# Antibody mutations against a Macrococcus XRE family transcriptional regulator

Target (residues written without a prefix): MTDKDIVQAIKWHRENKEIKSQDVAEMLGHIPSKYSKIERGEQVITGLELVKIAEYFGMTVEELVRVPSRKR

Starting antibody Fv (heavy chain H: and light chain L:, each numbered sequentially): VH: EVQLVESGGGLVQPGGSLRLSCAASGFTDDDFHTHWVRQAPGKGLEWVASIDTDRDKTSYADSVKGRFTISADTSKNTAYLQMNSLRAEDTAVYYCARIDHSRRRPGVAQPAFAYWGQGTLVTVSS VL: DIQMTQSPSSLSASVGDRVTITCRASQSVGRNLAWYQQKPGKAPKLLIYSASYLLSGVPSRFSGSRSGTDFTLTISSLQPEDFATYYCQQDYPYRTFGQGTKVEIK

Backbone model:
């Protein structure tokens, strides 16, 4: 599992829940461009950010970092 | 005032086609993400399809994949559900629904359907 | 697919009763569960999201809770306007509804 795999999974869940990236940025205390870079894999996501995102989505970290096997 | 209005329901024979419309008004956000949820007579709710025009993404339930096509005309604030190869089990009231993107709550997101139309009845029968 | 199993399928109750409806997910969905109320001939109405968060304008007699994969909708004192069918819905992953619980007047 790579950093890219993790942020791709986060993006998948965020989009499935229709959560705006700017809302995640605000929750983390980031400007929108910083969160966008994290989600694109251009900045490294921290463990604290990962935990906070999981809580915001109502998920465990284990759930958050994996894309469901069944396709839409 | 936020409103969703479905139209285009009716009686159609098996194997036929029908196009449903969902007209949206009063929404203040730029995102156009609309869902179709159906309910067969006397039965429960079933999610059918969704369109997200910001990401050019469509999604379908397995029960309709390959037969139904969701689309949107954002200049008219309207989503469409093109239903082809209709079957008796597609008989249902079809609702369009949306998430409330205008709400923010610290600590938790709200991905549930806050807005629903009145529904439009599709009957597939010989 | 995640299956949402509601129980009971129907119940009869009197005004003033405490009513409890249960929804079980076939696997963990975290807190990603909503409750809807539907009256005949009407669209569903959102009551609760994220397991326990009451939507603004919904009476405080409605509450939701979670224990693992078991979710509960409680009506503390049933009112005449609460006779309806109630659905749970998970949003992880995708969206799946329970089969419904009909609450009828006794």

All structures and binding outcomes here are computed predictions, not measurements.

## Trial 1: L:p.Asp91Thr

Problem: L:Asp91 in CDR-L3 forms a salt bridge with Lys17 and a backbone hydrogen bond to Asn16. What does threonine do?

Solution: Predicted affinity falls, so the starting design remains the current lead. Threonine makes no steady target contact, and losing both polar links probably outweighs the contacts gained by neighboring L:Tyr92.

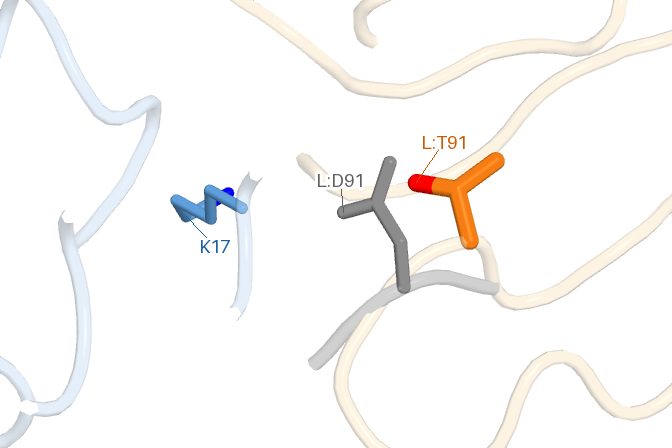
L:p.Asp91Thr beside Lys17, with the old side chain gray, the new one orange and target residues blue. These views use one predicted model apiece and draw its polar contacts as dashes; a bond that most other predictions lack is treated as absent in the text.

## Trial 2: H:p.Ala109Phe

Problem: H:Ala109 in CDR-H3 rests against Ile19 and Tyr56, sharing a backbone-to-backbone hydrogen bond with the latter. How does phenylalanine compare?

Solution: Predicted affinity is about the same, and the mutation is not kept. The ring also reaches Phe57, but the backbone bond disappears, so gain and loss may cancel.

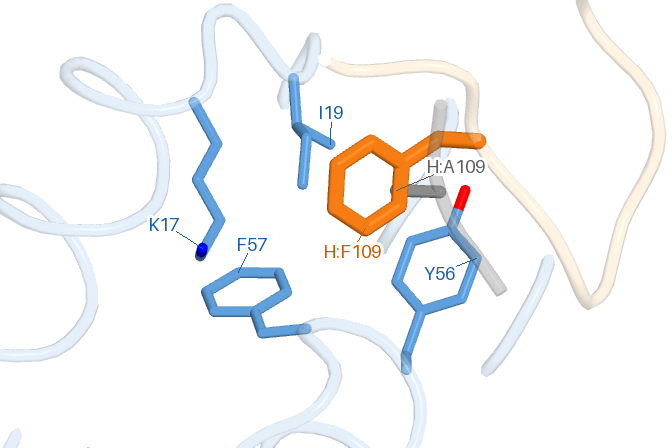
H:p.Ala109Phe with Lys17, Ile19, Tyr56 and Phe57.

## Trial 3: H:p.Arg55Tyr/H:p.Ser59Ile

Problem: In CDR-H2, H:Arg55 lies against Glu15 in a salt bridge, while H:Ser59 grazes Arg72. What follows from tyrosine and isoleucine here?

Solution: The modelled interaction gets weaker, and the pair is dropped. No reliable binding arrangement emerges, so the contacts offer no explanation and neither mutation can be singled out.

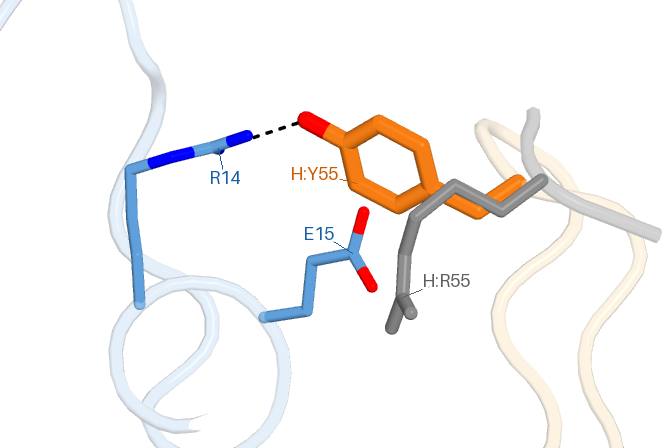
H:p.Arg55Tyr with Arg14 and Glu15.

## Trial 4: H:p.Ile99Val

Problem: H:Ile99 in CDR-H3 sits against Glu18. Does removing one carbon matter?

Solution: Predicted affinity rises sharply, making this the current lead. Valine still touches Glu18, and H:His101 loses contact with Lys20. These contacts do not explain the gain, though a smaller side chain might ease crowding.

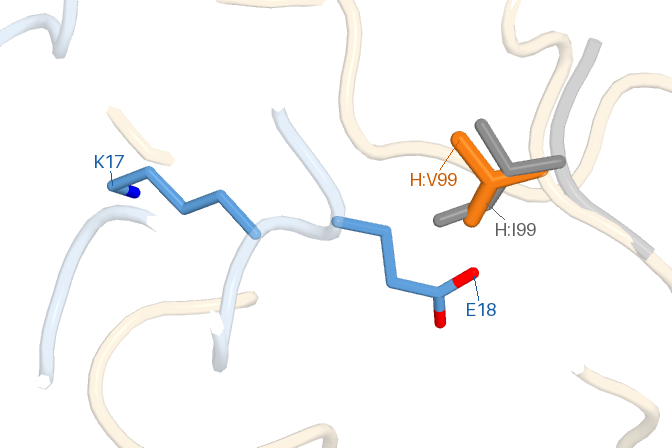
H:p.Ile99Val with Lys17 and Glu18.

## Trial 5: H:p.His33Tyr

Problem: H:His33 in CDR-H1 both touches and hydrogen-bonds to Glu18. How does tyrosine fare?

Solution: Predicted affinity is lower, and the current lead stands. Tyrosine keeps the packing but loses the hydrogen bond, which probably leaves the carboxylate less well satisfied with nothing gained in exchange.

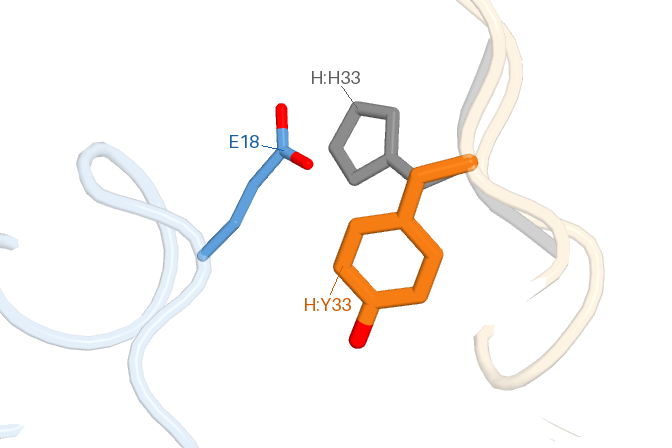
H:p.His33Tyr beside Glu18.

## Trial 6: H:p.His33Tyr/H:p.Pro111Gln

Problem: H:His33 bonds to Glu18, and H:Pro111 in CDR-H3 leans on Lys17. What if tyrosine and glutamine enter together?

Solution: The modelled interaction gets weaker, so neither is kept. Both new residues touch the same partners, and H:Asp29 gains a salt bridge with Lys20. The Glu18 hydrogen bond is again missing, which may account for the decline.

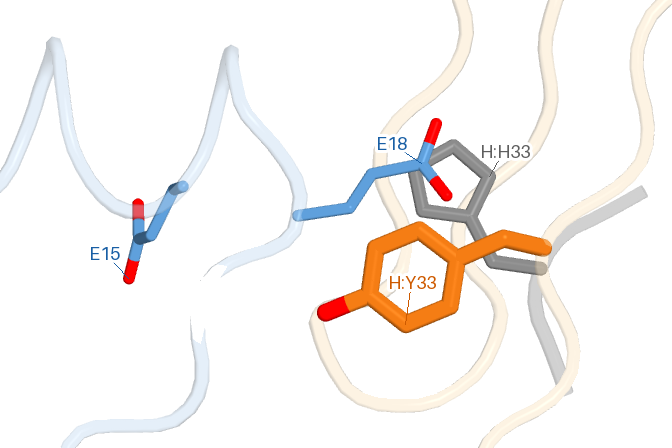
H:p.His33Tyr with Glu15 and Glu18.

## Trial 7: L:p.Gly30Lys

Problem: L:Gly30 in CDR-L1 only brushes Gly58 and Glu63. What does a lysine near that acid do?

Solution: Predicted affinity falls steeply, and glycine stays. The complex cannot be modelled with confidence, so any reason is tentative: the loop may need glycine's small size or backbone freedom.

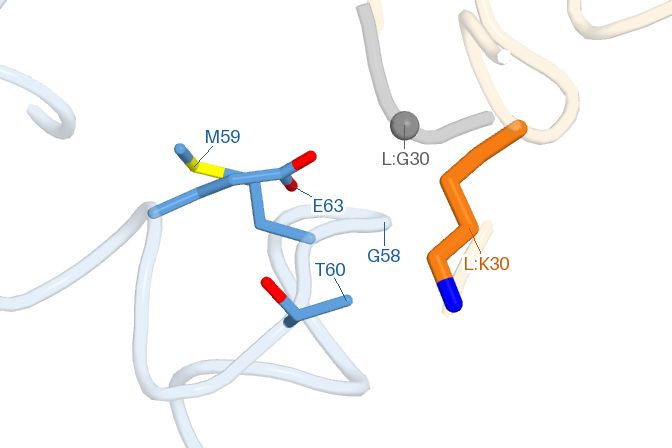
L:p.Gly30Lys with Gly58, Met59, Thr60 and Glu63.

## Trial 8: L:p.Tyr94Gln

Problem: L:Tyr94 in CDR-L3 lies against Trp12 and Arg72 and hydrogen-bonds to the backbones of Arg70 and Arg72, while its own backbone bonds to Asn16. How does glutamine compare?

Solution: Predicted affinity is much lower, so tyrosine is retained. Glutamine merely skims Arg72, and the L:Asp91 salt bridge with Lys17 also goes. The broad ring probably anchors this loop in a way a flexible amide cannot.

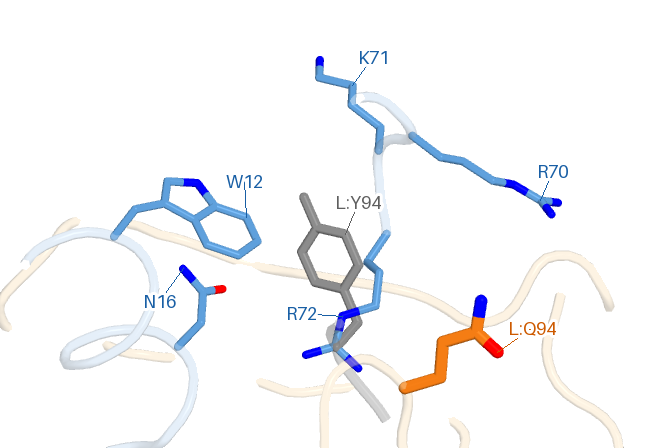
L:p.Tyr94Gln with Trp12, Asn16, Arg70, Lys71 and Arg72.

## Trial 9: L:p.Asp91Tyr

Problem: L:Asp91 now pairs with the charge of Lys17, and its backbone bonds to Asn16 and Lys17. What happens with tyrosine?

Solution: The modelled interaction gets stronger, and this becomes the current lead. Tyrosine gives up the salt bridge and the Asn16 bond but, unlike threonine, holds Lys17 through its backbone. L:Tyr92 adds a backbone bond to Lys17, and H:Asp31 gains a salt bridge with Lys20. Backbone positioning may matter more here than charge.

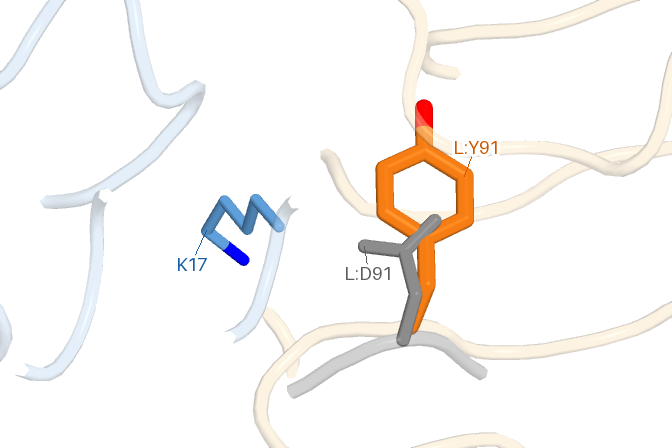
L:p.Asp91Tyr beside Lys17.

## Trial 10: H:p.Pro111Gln

Problem: H:Pro111 rests on Lys17. What does glutamine do on its own?

Solution: Predicted affinity drops substantially, and proline stays. Glutamine touches both Lys17 and Ile19, but H:His101 loses its hydrogen bond to Glu18. Proline's rigidity plausibly holds CDR-H3 in shape.

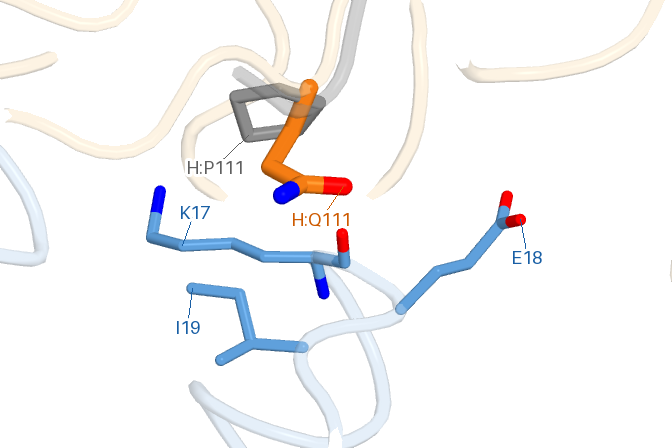
H:p.Pro111Gln with Lys17, Glu18 and Ile19.

## Trial 11: H:p.Arg55Ser/H:p.Gly107Ala

Problem: H:Arg55 pairs with Glu15 but lies near the positive Arg14, and H:Gly107 in CDR-H3 grazes Glu55 and Tyr56. How do serine and alanine fare?

Solution: Predicted affinity falls, leaving the current lead in place. Serine has no stable partner, and alanine only brushes Tyr56. Losing Glu15 may cost more than escaping Arg14 saves, although the two mutations cannot be separated.

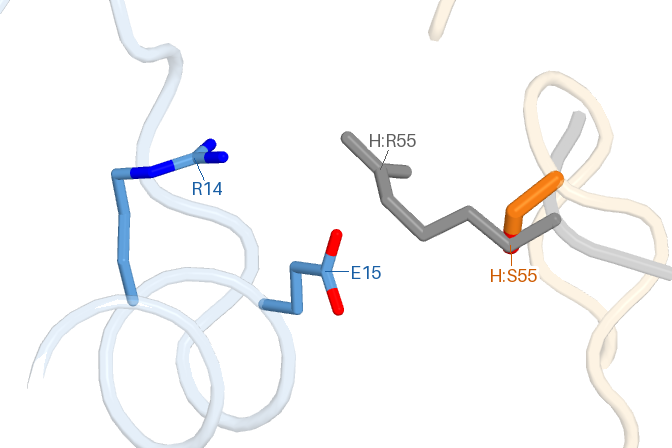
H:p.Arg55Ser with Arg14 and Glu15.

## Trial 12: H:p.Arg55Asp/H:p.Pro111Ile

Problem: H:Arg55 engages Glu15 close to Arg14, and H:Pro111 touches Lys17. What follows from aspartate and isoleucine?

Solution: The modelled interaction gets far weaker, and both are discarded. Aspartate makes no lasting contact, isoleucine touches Lys17 and Ile19, and the H:Asp31 salt bridge with Lys20 is lost. An acid near Glu15 and a loop without its proline could each contribute.

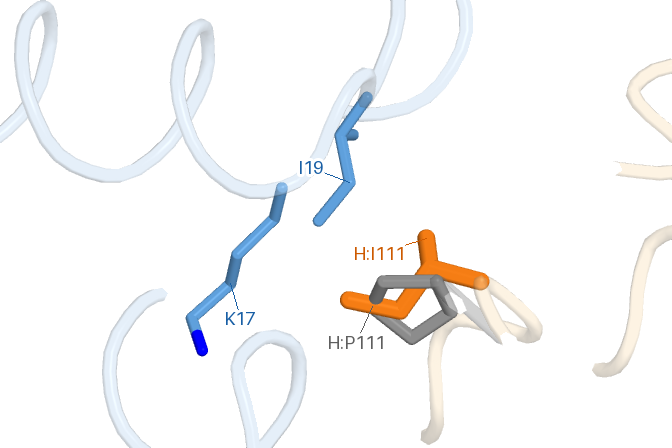
H:p.Pro111Ile with Lys17 and Ile19.

## Trial 13: H:p.His33Tyr/L:p.Pro93Ala

Problem: H:His33 bonds to Glu18, while L:Pro93 in CDR-L3 sits against Trp12 and Pro68. What do tyrosine and alanine do together?

Solution: Predicted affinity is higher, and both enter the current lead. H:Tyr33 touches Glu18 and now hydrogen-bonds to Lys20, while L:Ala93 only skims Trp12, Asn16 and Pro68. New backbone bonds run from L:Gly30 to Glu63 and from L:Tyr91 to Asn16, though L:Arg95 loses a salt bridge with Glu18.

The loops may be settling differently. Alanine is never tested alone, and the earlier H:Tyr33 trials lack L:Tyr91, so neither mutation can take the credit.

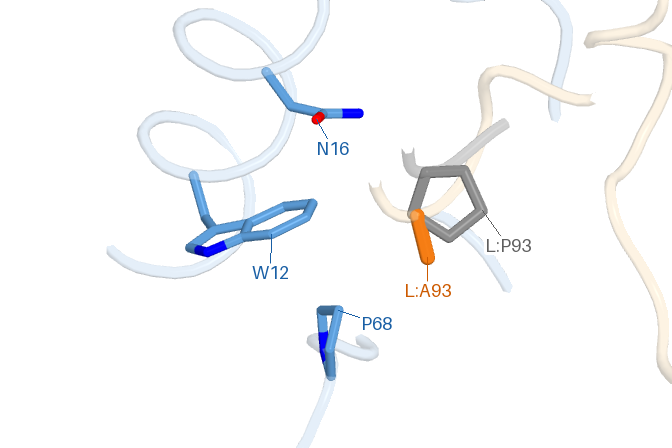
L:p.Pro93Ala with Trp12, Asn16 and Pro68.

## Trial 14: L:p.Gly30Met

Problem: The backbone of L:Gly30 now hydrogen-bonds to Glu63. What does methionine do here?

Solution: Predicted affinity is far lower, so glycine remains. Methionine reaches Met59, Thr60 and Glu63, but both its backbone bond and the L:Ser28 bond to Glu63 vanish. As with lysine, a long side chain probably disturbs the loop's close approach.

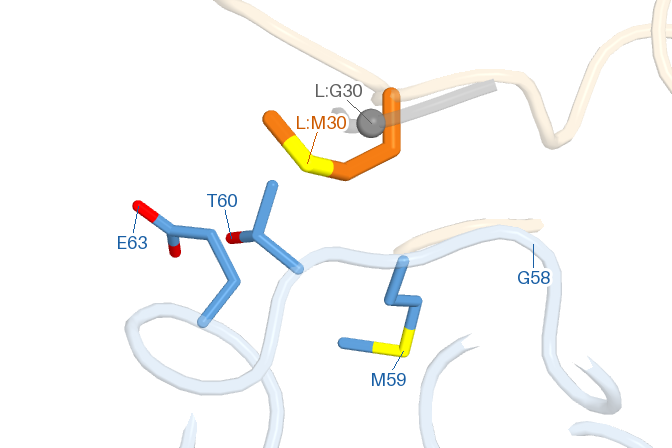
L:p.Gly30Met with Gly58, Met59, Thr60 and Glu63.

## Trial 15: H:p.Val108His/L:p.Arg95Asn

Problem: H:Val108 in CDR-H3 lightly touches Glu55, Tyr56 and Gly58, and L:Arg95 in CDR-L3 hydrogen-bonds to the Asn16 backbone. How do histidine and asparagine compare?

Solution: Predicted affinity falls markedly, and the pair is set aside. Histidine only grazes Tyr56, asparagine finds no steady partner, and H:Ala109 loses its packing against Tyr56. Asparagine may be too short to reach Asn16, but either mutation could be responsible.

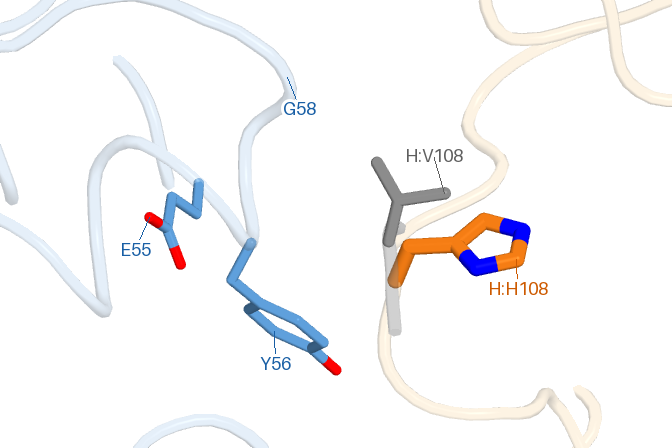
H:p.Val108His with Glu55, Tyr56 and Gly58.

## Trial 16: H:p.Arg55His

Problem: H:Arg55 holds Glu15 through packing, a salt bridge and a hydrogen bond to its backbone. What changes with histidine?

Solution: Predicted affinity is essentially unchanged, and arginine stays. Histidine touches and hydrogen-bonds to Glu15, while H:Lys57 picks up a salt bridge to it. Keeping Glu15 engaged seems to matter more than which residue supplies the charge.

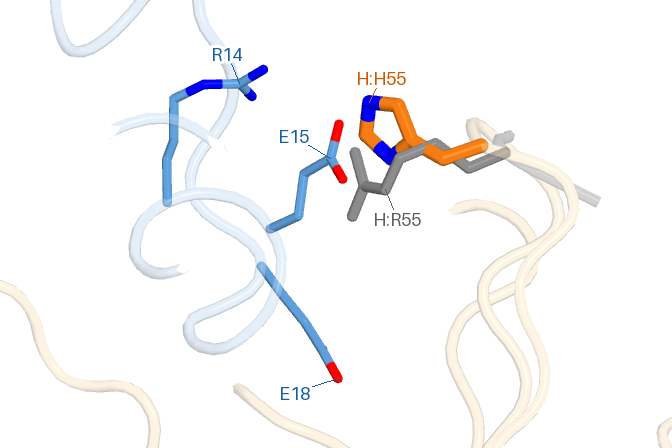
H:p.Arg55His with Arg14, Glu15 and Glu18.

## The final design

The best design comes from trial 13 and carries H:p.His33Tyr/H:p.Ile99Val/L:p.Asp91Tyr/L:p.Pro93Ala. Its predicted affinity is much higher than that of the starting antibody, and its interface is modelled with confidence.

Final sequence: VH: EVQLVESGGGLVQPGGSLRLSCAASGFTDDDFYTHWVRQAPGKGLEWVASIDTDRDKTSYADSVKGRFTISADTSKNTAYLQMNSLRAEDTAVYYCARVDHSRRRPGVAQPAFAYWGQGTLVTVSS VL: DIQMTQSPSSLSASVGDRVTITCRASQSVGRNLAWYQQKPGKAPKLLIYSASYLLSGVPSRFSGSRSGTDFTLTISSLQPEDFATYYCQQYYAYRTFGQGTKVEIK

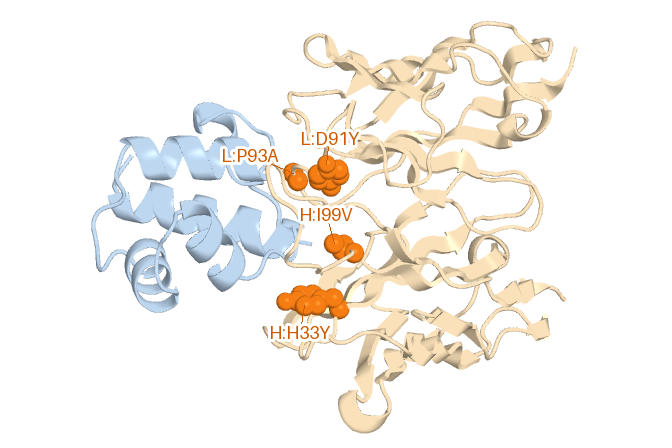
The whole final complex, with the target pale blue, the antibody pale orange and side chains that differ from the start as orange spheres.

## What this target wants from a binder

The predictions favor a close fit around the target stretch from Glu15 to Lys20. Glu18 takes hydrogen bonds from H:His35 and H:His101, with a compact valine at H:99. Lys20 suits the acids H:Asp29 and H:Asp31, and Glu15 suits a donor such as arginine or histidine at H:55. Asn16 and Lys17 are held by the CDR-L3 backbone, with tyrosine preferred at L:91 and L:Arg95 reaching the Asn16 backbone.

Further out, the models favor an aromatic ring at L:94 against Trp12 and Arg72, glycine at L:30 beside Glu63, and proline at H:111 against Lys17. Tyrosine at H:33 is favored only in the design that also carries L:Ala93 and L:Tyr91.

The predictions argue against long side chains at L:30, replacing H:Pro111 or L:Tyr94, and probably leaving Glu15 without a partner. Extra packing at L:30, H:109 and H:111 brings no predicted gain, and in each case an existing hydrogen bond is lost.